The starting design was an 80-residue, four-helix minibinder set against the transcriptional regulator MraZ from Eubacteriales.

Target sequence: MYFFGKYNHQMDAKGRLRIPCKLKSALGSDFIVSRGVGGCLFIFAPDKIEEIQRKLASIPFGDKQNQKTARTFFASIDQPEEDNQGRFILDPSLRKFADIKKGVVFVGVGNRIELWSEERWNEYNNLDNPEAFDEAFVDLEKYGV

Starting binder sequence: SRERRQRLRRIFRLLQYLYVTDRPMFRWIFGKAVRNFDDEDFRIIKEFMDELAAAGDFDLYLEMLRIANRQEGFRRLFGQ

The predicted pose of the binder on its target:
Amino acid sequence: MYFFGKYNHQMDAKGRLRIPCKLKSALGSDFIVSRGVGGCLFIFAPDKIEEIQRKLASIPFGDKQNQKTARTFFASIDQPEEDNQGRFILDPSLRKFADIKKGVVFVGVGNRIELWSEERWNEYNNLDNPEAFDEAFVDLEKYGV
Amino acid sequence: SRERRQRLRRIFRLLQYLYVTDRPMFRWIFGKAVRNFDDEDFRIIKEFMDELAAAGDFDLYLEMLRIANRQEGFRRLFGQ
Repeated sequence: MYFFGKYNHQMDAKGRLRIPCKLKSALGSDFIVSRGVGGCLFIFAPDKIEEIQRKLASIPFGDKQNQKTARTFFASIDQPEEDNQGRFILDPSLRKFADIKKGVVFVGVGNRIELWSEERWNEYNNLDNPEAFDEAFVDLEKYGV
Repeated sequence: SRERRQRLRRIFRLLQYLYVTDRPMFRWIFGKAVRNFDDEDFRIIKEFMDELAAAGDFDLYLEMLRIANRQEGFRRLFGQ
């Protein structure tokens, strides 16, 4: 299953959000929320957990590192309950981590959904900016690319 | 240093984007860049990779690990 597109939504005063309809059918129920990279949150289907376990078992570094990585990930996830209207309460610790106050952006990035505060999305990941990666390509010259 | 970390963060964001949108370009760019990484570059990029794993993005983590492990410098720092 694949997630794509960008969807602007708002968290309500009670801390509730709804998964965008176009993402919801592929995501299903009982989805998982975790801390993401760059100060966003990750959202994925629950069957992703089994896939993650299989991939951890294939890491060539050895069993101790796999176990530490798995415990850290699984200890940090949340599985919020949806009400009859498909709304869920975003855990306050996750709101604080992602600096989510009101405006949010859901972004499908293939195998997962990312949830950003609107402010952080615009600051760090504005892919509508034609110059968004120009600096990275200049930086790559230092490494012979 | 802070400038080096910022440079690598920008490159890392580009790599995350390319992994989803252009996998061959991702492999070419990262594979070529790591050939010129010094030890500090490897330490910083490893920190960013560990953030992926902690967040459950293991597909990208494992692919970057495979590519970086081709370099003796990376294996010396993080191997075995």

All structures and binding outcomes here came from computation, not experiment.

Binder helix 1 lay along the target's C-terminal region, placing Ile11 against target Leu140 and Tyr143, and Leu14 against target Phe133 and Phe137. Binder Asn36, Phe37 and Asp41 also gathered around that tyrosine. Helix 3 crossed target Val37 and Phe42, while helix 4 reached target Ile52 and Thr69. Each new design was made from, and compared with, the best so far, called the incumbent.

## Design 1: I11T and R13Q

Predicted affinity fell with I11T and R13Q, both in helix 1. Ile11 had nestled against target Asp139, Leu140 and Tyr143, whereas Arg13 only grazed target Tyr124 and Phe133. A smaller, polar threonine may have weakened the hydrophobic packing, but the variant could not be placed reliably, and neither mutation was tested alone.

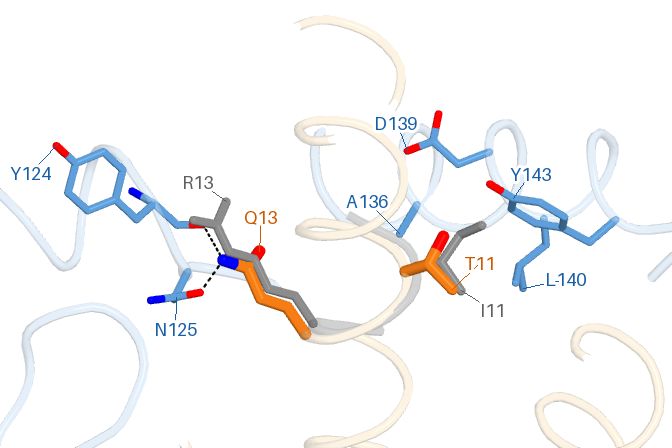
I11T and R13Q near target Tyr124, Leu140 and Tyr143, with old side chains gray, new ones orange and target residues blue. These views use one predicted model apiece and draw its polar contacts as dashes; some don't hold up in repeat predictions, and the text doesn't count them.

## Design 2: E51V and D57Y

Together, E51V in helix 3 and D57Y in the following loop raised predicted affinity. Glu51 had touched target Val37; valine also reached target Arg35 and Gly36. Tyr57 replaced aspartate's salt bridge to target Arg112 with a hydrogen bond and added packing against target Phe42 and Phe44. Uncharged side chains probably suited this largely nonpolar patch, though contacts shifted elsewhere too. Both mutations were carried forward.

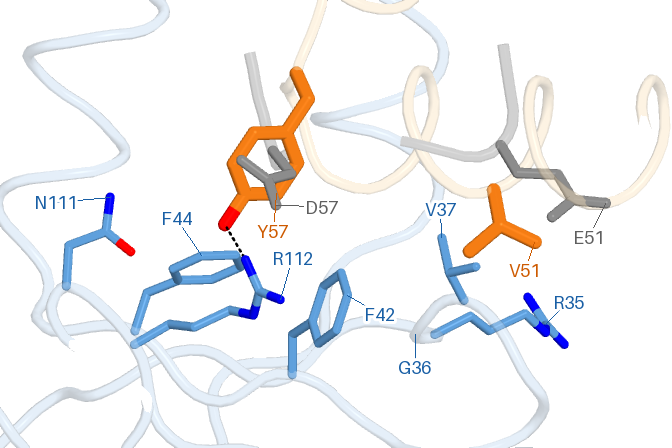
E51V and D57Y with target Val37, Phe42, Phe44 and Arg112.

## Design 3: R7I and A55M

The pair R7I and A55M lowered predicted affinity. In helix 1, Arg7 had made a hydrogen bond to target Tyr143 that an isoleucine side chain cannot supply. In helix 3, Ala55 had rested on target Phe42, where methionine may have been too large. Without a dependable model of the complex, either explanation remained tentative.

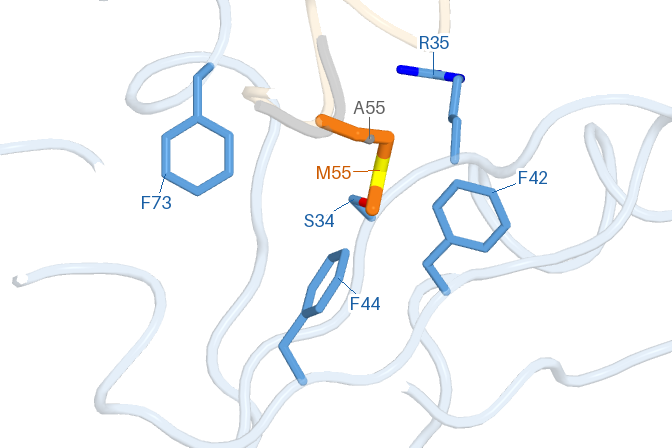
A55M, overlaid on the incumbent's pose, near target Ser34, Phe42 and Phe73.

## Design 4: Y61R

With Y61R in helix 4, predicted affinity fell. Tyr61 had only brushed target Gln65 and Thr69, and the variant's placement was uncertain, so the contacts did not explain the loss.

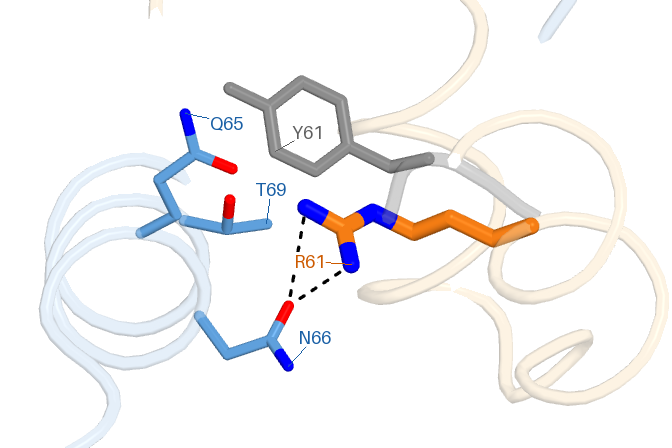
Y61R beside target Gln65, Asn66 and Thr69.

## Design 5: R10N

R10N in helix 1 brought a fall in predicted affinity. Arg10 had lain against target Glu135 and Ala136 and formed a salt bridge with target Asp139. Short, neutral asparagine presumably suited this acidic stretch less well, although no trustworthy pose emerged to show it.

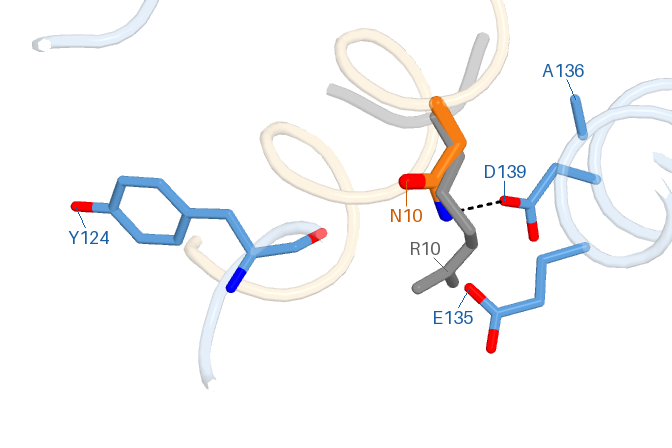
R10N near target Glu135, Ala136 and Asp139.

## Design 6: R9F

Predicted affinity rose sharply with R9F in helix 1. Arg9 had hydrogen-bonded to target Tyr124 and the backbone of target Gly38. Phenylalanine gave up those bonds and settled among target Val37, Gly38, Trp116, Tyr124 and Leu127. Filling this hydrophobic, partly aromatic pocket apparently outweighed the lost polar contacts. Phe9 joined the incumbent.

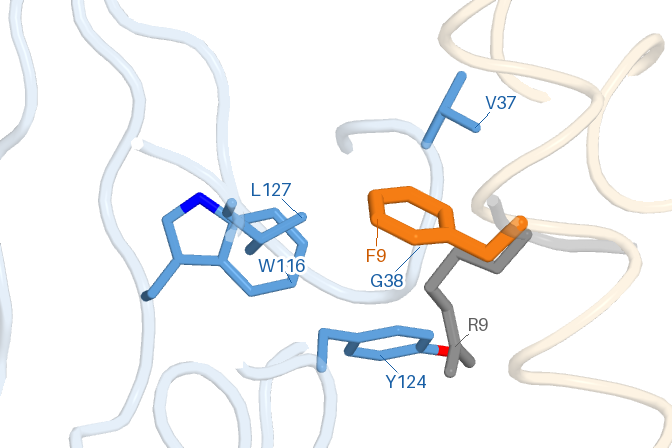
R9F among target Val37, Gly38, Trp116, Tyr124 and Leu127.

## Design 7: N36V and Y57M

Combining N36V in helix 2 with Y57M in the loop sent predicted affinity far down. Val36 still touched target Tyr143 but lacked asparagine's hydrogen bond to its backbone. Met57 merely skimmed target Phe42 and Arg112, losing tyrosine's aromatic packing and hydrogen bond. Both losses plausibly mattered, in unknown proportions.

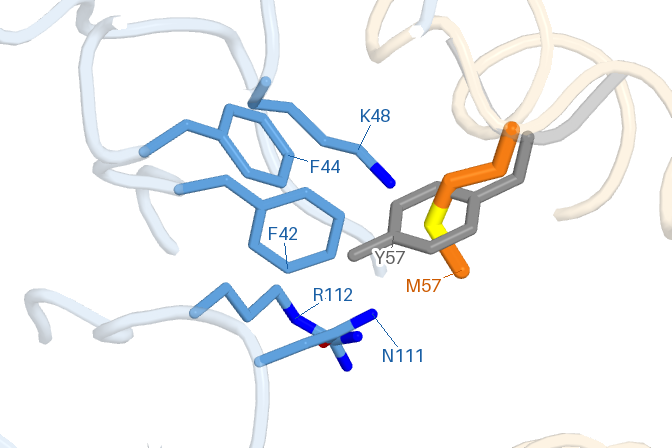
Y57M near target Phe42, Phe44 and Arg112.

## Design 8: G31S

G31S left predicted affinity about the same. Neither glycine nor serine made lasting contact with the target from this helix 2 position, which probably explained the indifference. The incumbent kept Gly31.

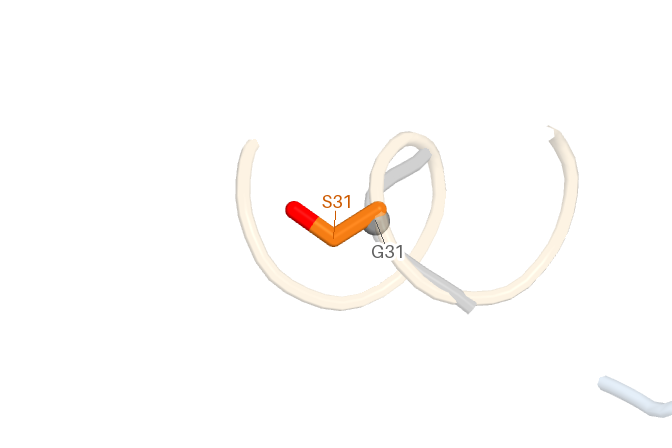
G31S, with no target residue near enough to draw.

## Design 9: K32S

Predicted affinity held roughly steady with K32S in helix 2. Lys32 had hydrogen-bonded to the backbone of target Gly144 and leaned on target Val145, while serine made only glancing contact with target Tyr143 and Val145. Lysine's interactions at the chain end thus seemed dispensable, but the mutation was not adopted.

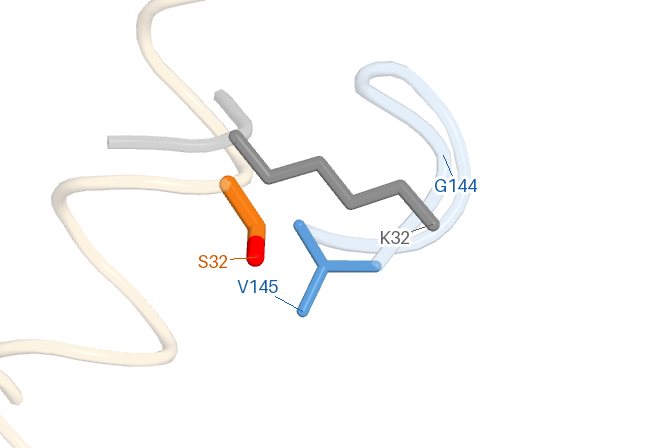
K32S beside target Gly144 and Val145.

## Design 10: L52R and A53R

L52R and A53R, neighbours in helix 3, produced a large fall in predicted affinity. Leu52 had pressed against target Val37, and Ala53 had lightly touched target Thr69 and Phe73. Long, charged side chains were probably hard to accommodate on this mostly nonpolar surface. However, the bound arrangement was uncertain, and their effects could not be separated.

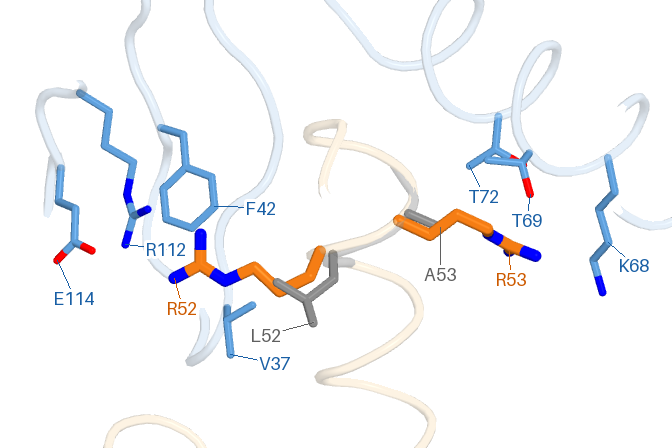
L52R and A53R, overlaid on the incumbent's pose, near target Val37, Phe42, Thr69 and Arg112.

## Design 11: L14E

Predicted affinity dropped after L14E in helix 1. Leucine had covered target Phe133, Ala136 and Phe137; glutamate retained only the alanine contact. Binder Tyr17 also lost touch with target Phe133. A carboxylate was likely a poor partner for these aromatic rings, since burying a charge strips it of water.

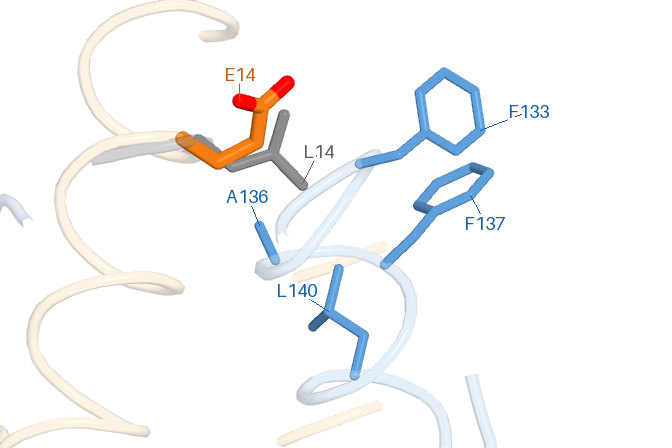
L14E with target Phe133, Ala136 and Phe137.

## Design 12: Q16E

Q16E, also in helix 1, lifted predicted affinity. Glutamine had scarcely reached target Arg112, but the similarly sized glutamate formed a salt bridge with it. Unlike the acid at binder position 14, this one found a positive partner, the likely source of the gain. Glu16 was carried forward.

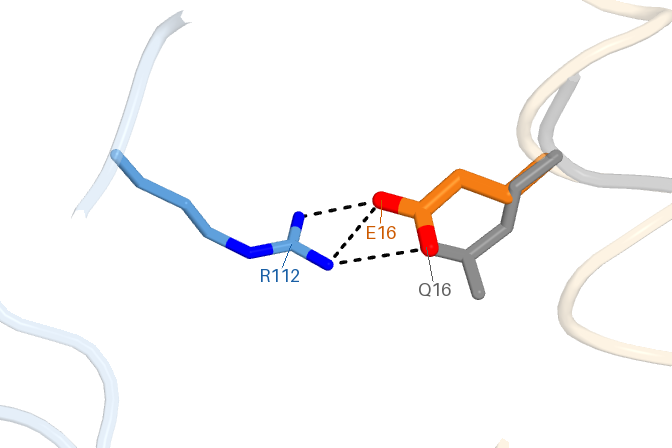
Q16E beside target Arg112.

## Design 13: Q6E

With Q6E in helix 1, predicted affinity was essentially unchanged. Glutamate preserved glutamine's packing against target Tyr124 but lost its hydrogen bond to target Glu123, suggesting that the bond contributed little. Gln6 stayed.

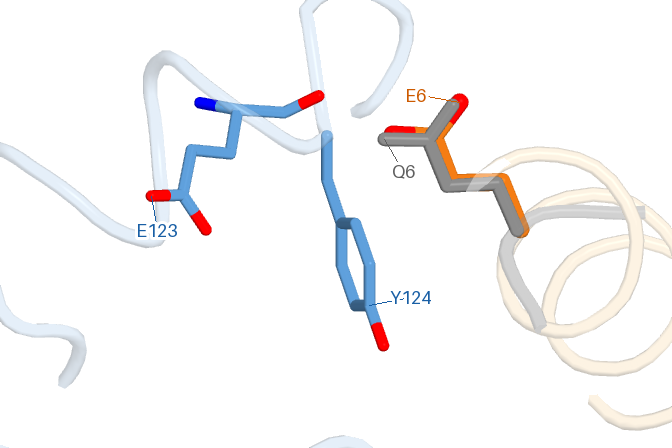
Q6E near target Glu123 and Tyr124.

## Design 14: Y57D

Y57D, which restored the original loop residue, made predicted affinity fall steeply. Tyrosine had packed against target Phe42 and Phe44 and hydrogen-bonded to target Arg112; aspartate held no stable contact. The salt bridge from binder Glu16 to that arginine vanished too. This single mutation isolated the value of Tyr57 in the incumbent, while leaving the contribution of binder Val51 unknown.

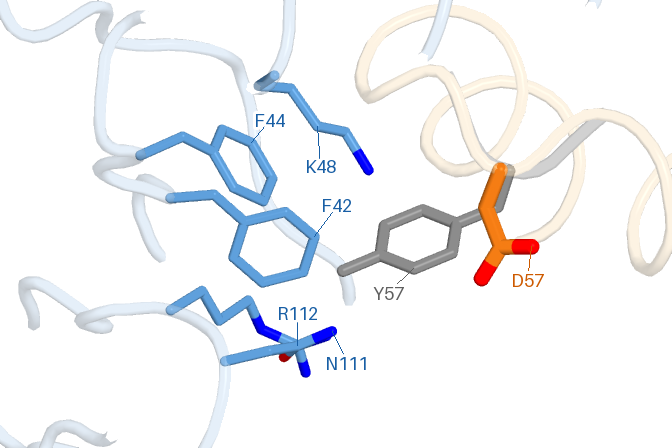
Y57D with target Phe42, Phe44 and Arg112.

## Design 15: A55K

Predicted affinity fell a long way with A55K in helix 3. Alanine's methyl group had sat against target Phe42, and the lysine variant gave no reliable pose. Limited room would fit both this result and the earlier design containing A55M, though lysine's charge could also have been responsible.

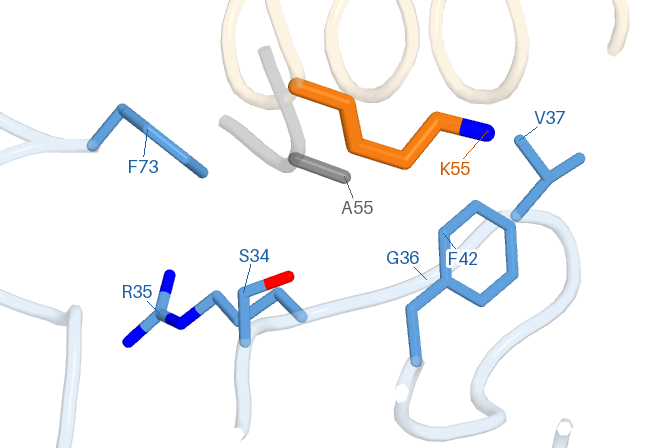
A55K near target Ser34, Arg35, Phe42 and Phe73.

## Design 16: A33N

A33N in helix 2 reduced predicted affinity. Alanine had sat at the edge of contact with target Leu140, Tyr143 and Val145, and asparagine engaged none of them steadily. Meanwhile, binder Arg7 lost its contact with target Lys142 and its hydrogen bond to target Tyr143. The larger, polar residue may therefore have acted by disturbing its surroundings.

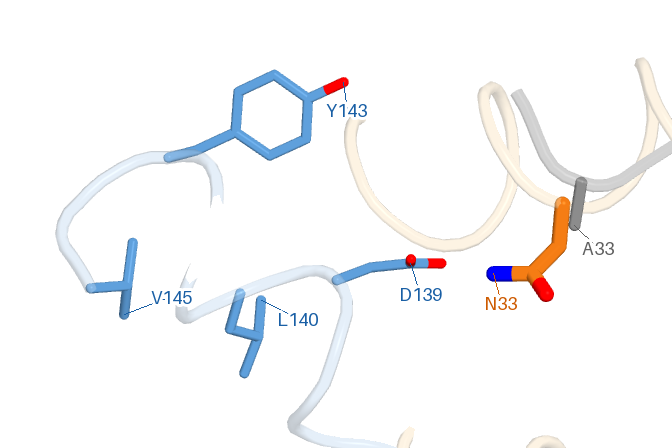
A33N near target Leu140, Tyr143 and Val145.

## Design 17: F12M

F12M in helix 1 made little difference to predicted affinity. Phenylalanine had rested against target Val37, which methionine only brushed. The ring appeared inessential, at least with another hydrophobic side chain in its place. The incumbent retained Phe12.

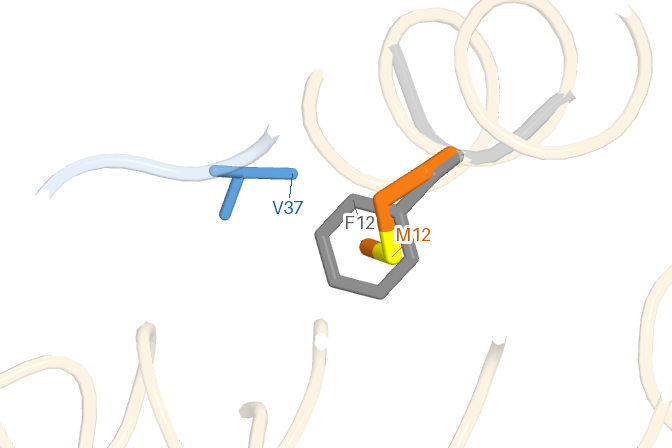
F12M beside target Val37.

## Design 18: R10N and L14W

When R10N and L14W were combined in helix 1, predicted affinity fell. Asn10 made a hydrogen bond to target Asp139 where arginine had made a salt bridge. Trp14 kept leucine's contact with target Phe137 but lost target Phe133 and Ala136, so extra bulk bought no extra coverage. Because R10N alone had lowered predicted affinity in an earlier incumbent, tryptophan's own cost remained unclear.

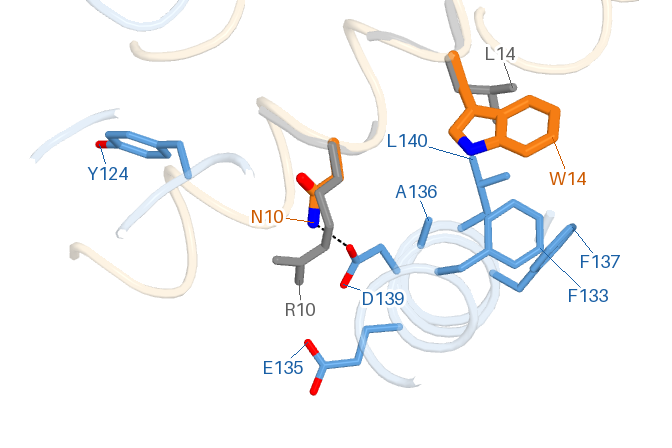
R10N and L14W with target Phe133, Ala136, Phe137 and Asp139.

## Design 19: F48Y and Y57D

F48Y in helix 3, paired with Y57D in the loop, lowered predicted affinity greatly. Tyr48 touched target Val37 as phenylalanine had, while Asp57 again lost tyrosine's contacts with target Phe42, Phe44 and Arg112. Y57D alone had caused a large fall from the same incumbent, so it could account for this one without any harm from F48Y.

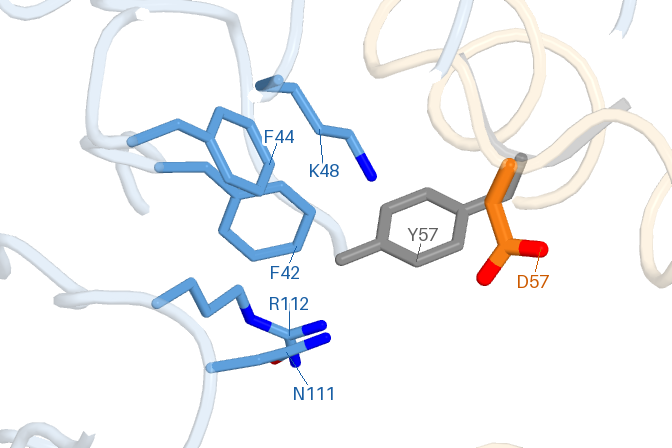
Y57D near target Phe42, Phe44, Asn111 and Arg112.

## What the predictions favored

The best design overall was design 12, which carried R9F, Q16E, E51V and D57Y. Its predicted affinity was far above that of the start, and its interface was modelled with confidence.

Final binder sequence: SRERRQRLFRIFRLLEYLYVTDRPMFRWIFGKAVRNFDDEDFRIIKEFMDVLAAAGYFDLYLEMLRIANRQEGFRRLFGQ

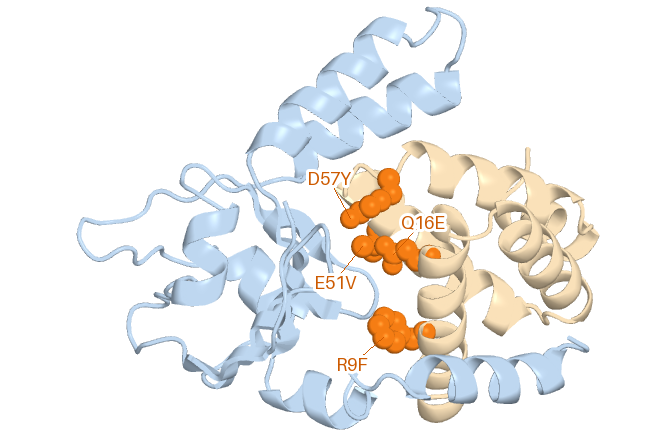
The final complex, with the target pale blue, the binder pale orange and side chains that differ from the start as orange spheres.

Above all, the predictions favored aromatic residues at binder positions 9 and 57: phenylalanine in the pocket lined by target Val37, Trp116 and Tyr124, and tyrosine across target Phe42 and Phe44, within hydrogen-bonding reach of target Arg112. Aliphatic side chains supported them, with Leu14 against target Phe133 and Phe137. Binder Ile11, Val51 and Leu52 fitted the same pattern, although each was changed only in a pair.

Charge was favored where it met an opposite charge, as with binder Arg10 at target Asp139 and binder Glu16 at target Arg112. Hydrogen bonds from binder Arg7 and Asn36 to target Tyr143 also seemed worth preserving, on less direct evidence. Binder positions 6, 12, 31 and 32 tolerated the substitutions tried.

The predictions argued against putting charged residues on the nonpolar patches, replacing Tyr61 with arginine, or giving up the ring of Tyr57. At binder positions 33 and 55, they favored keeping a small alanine over the larger residues tried.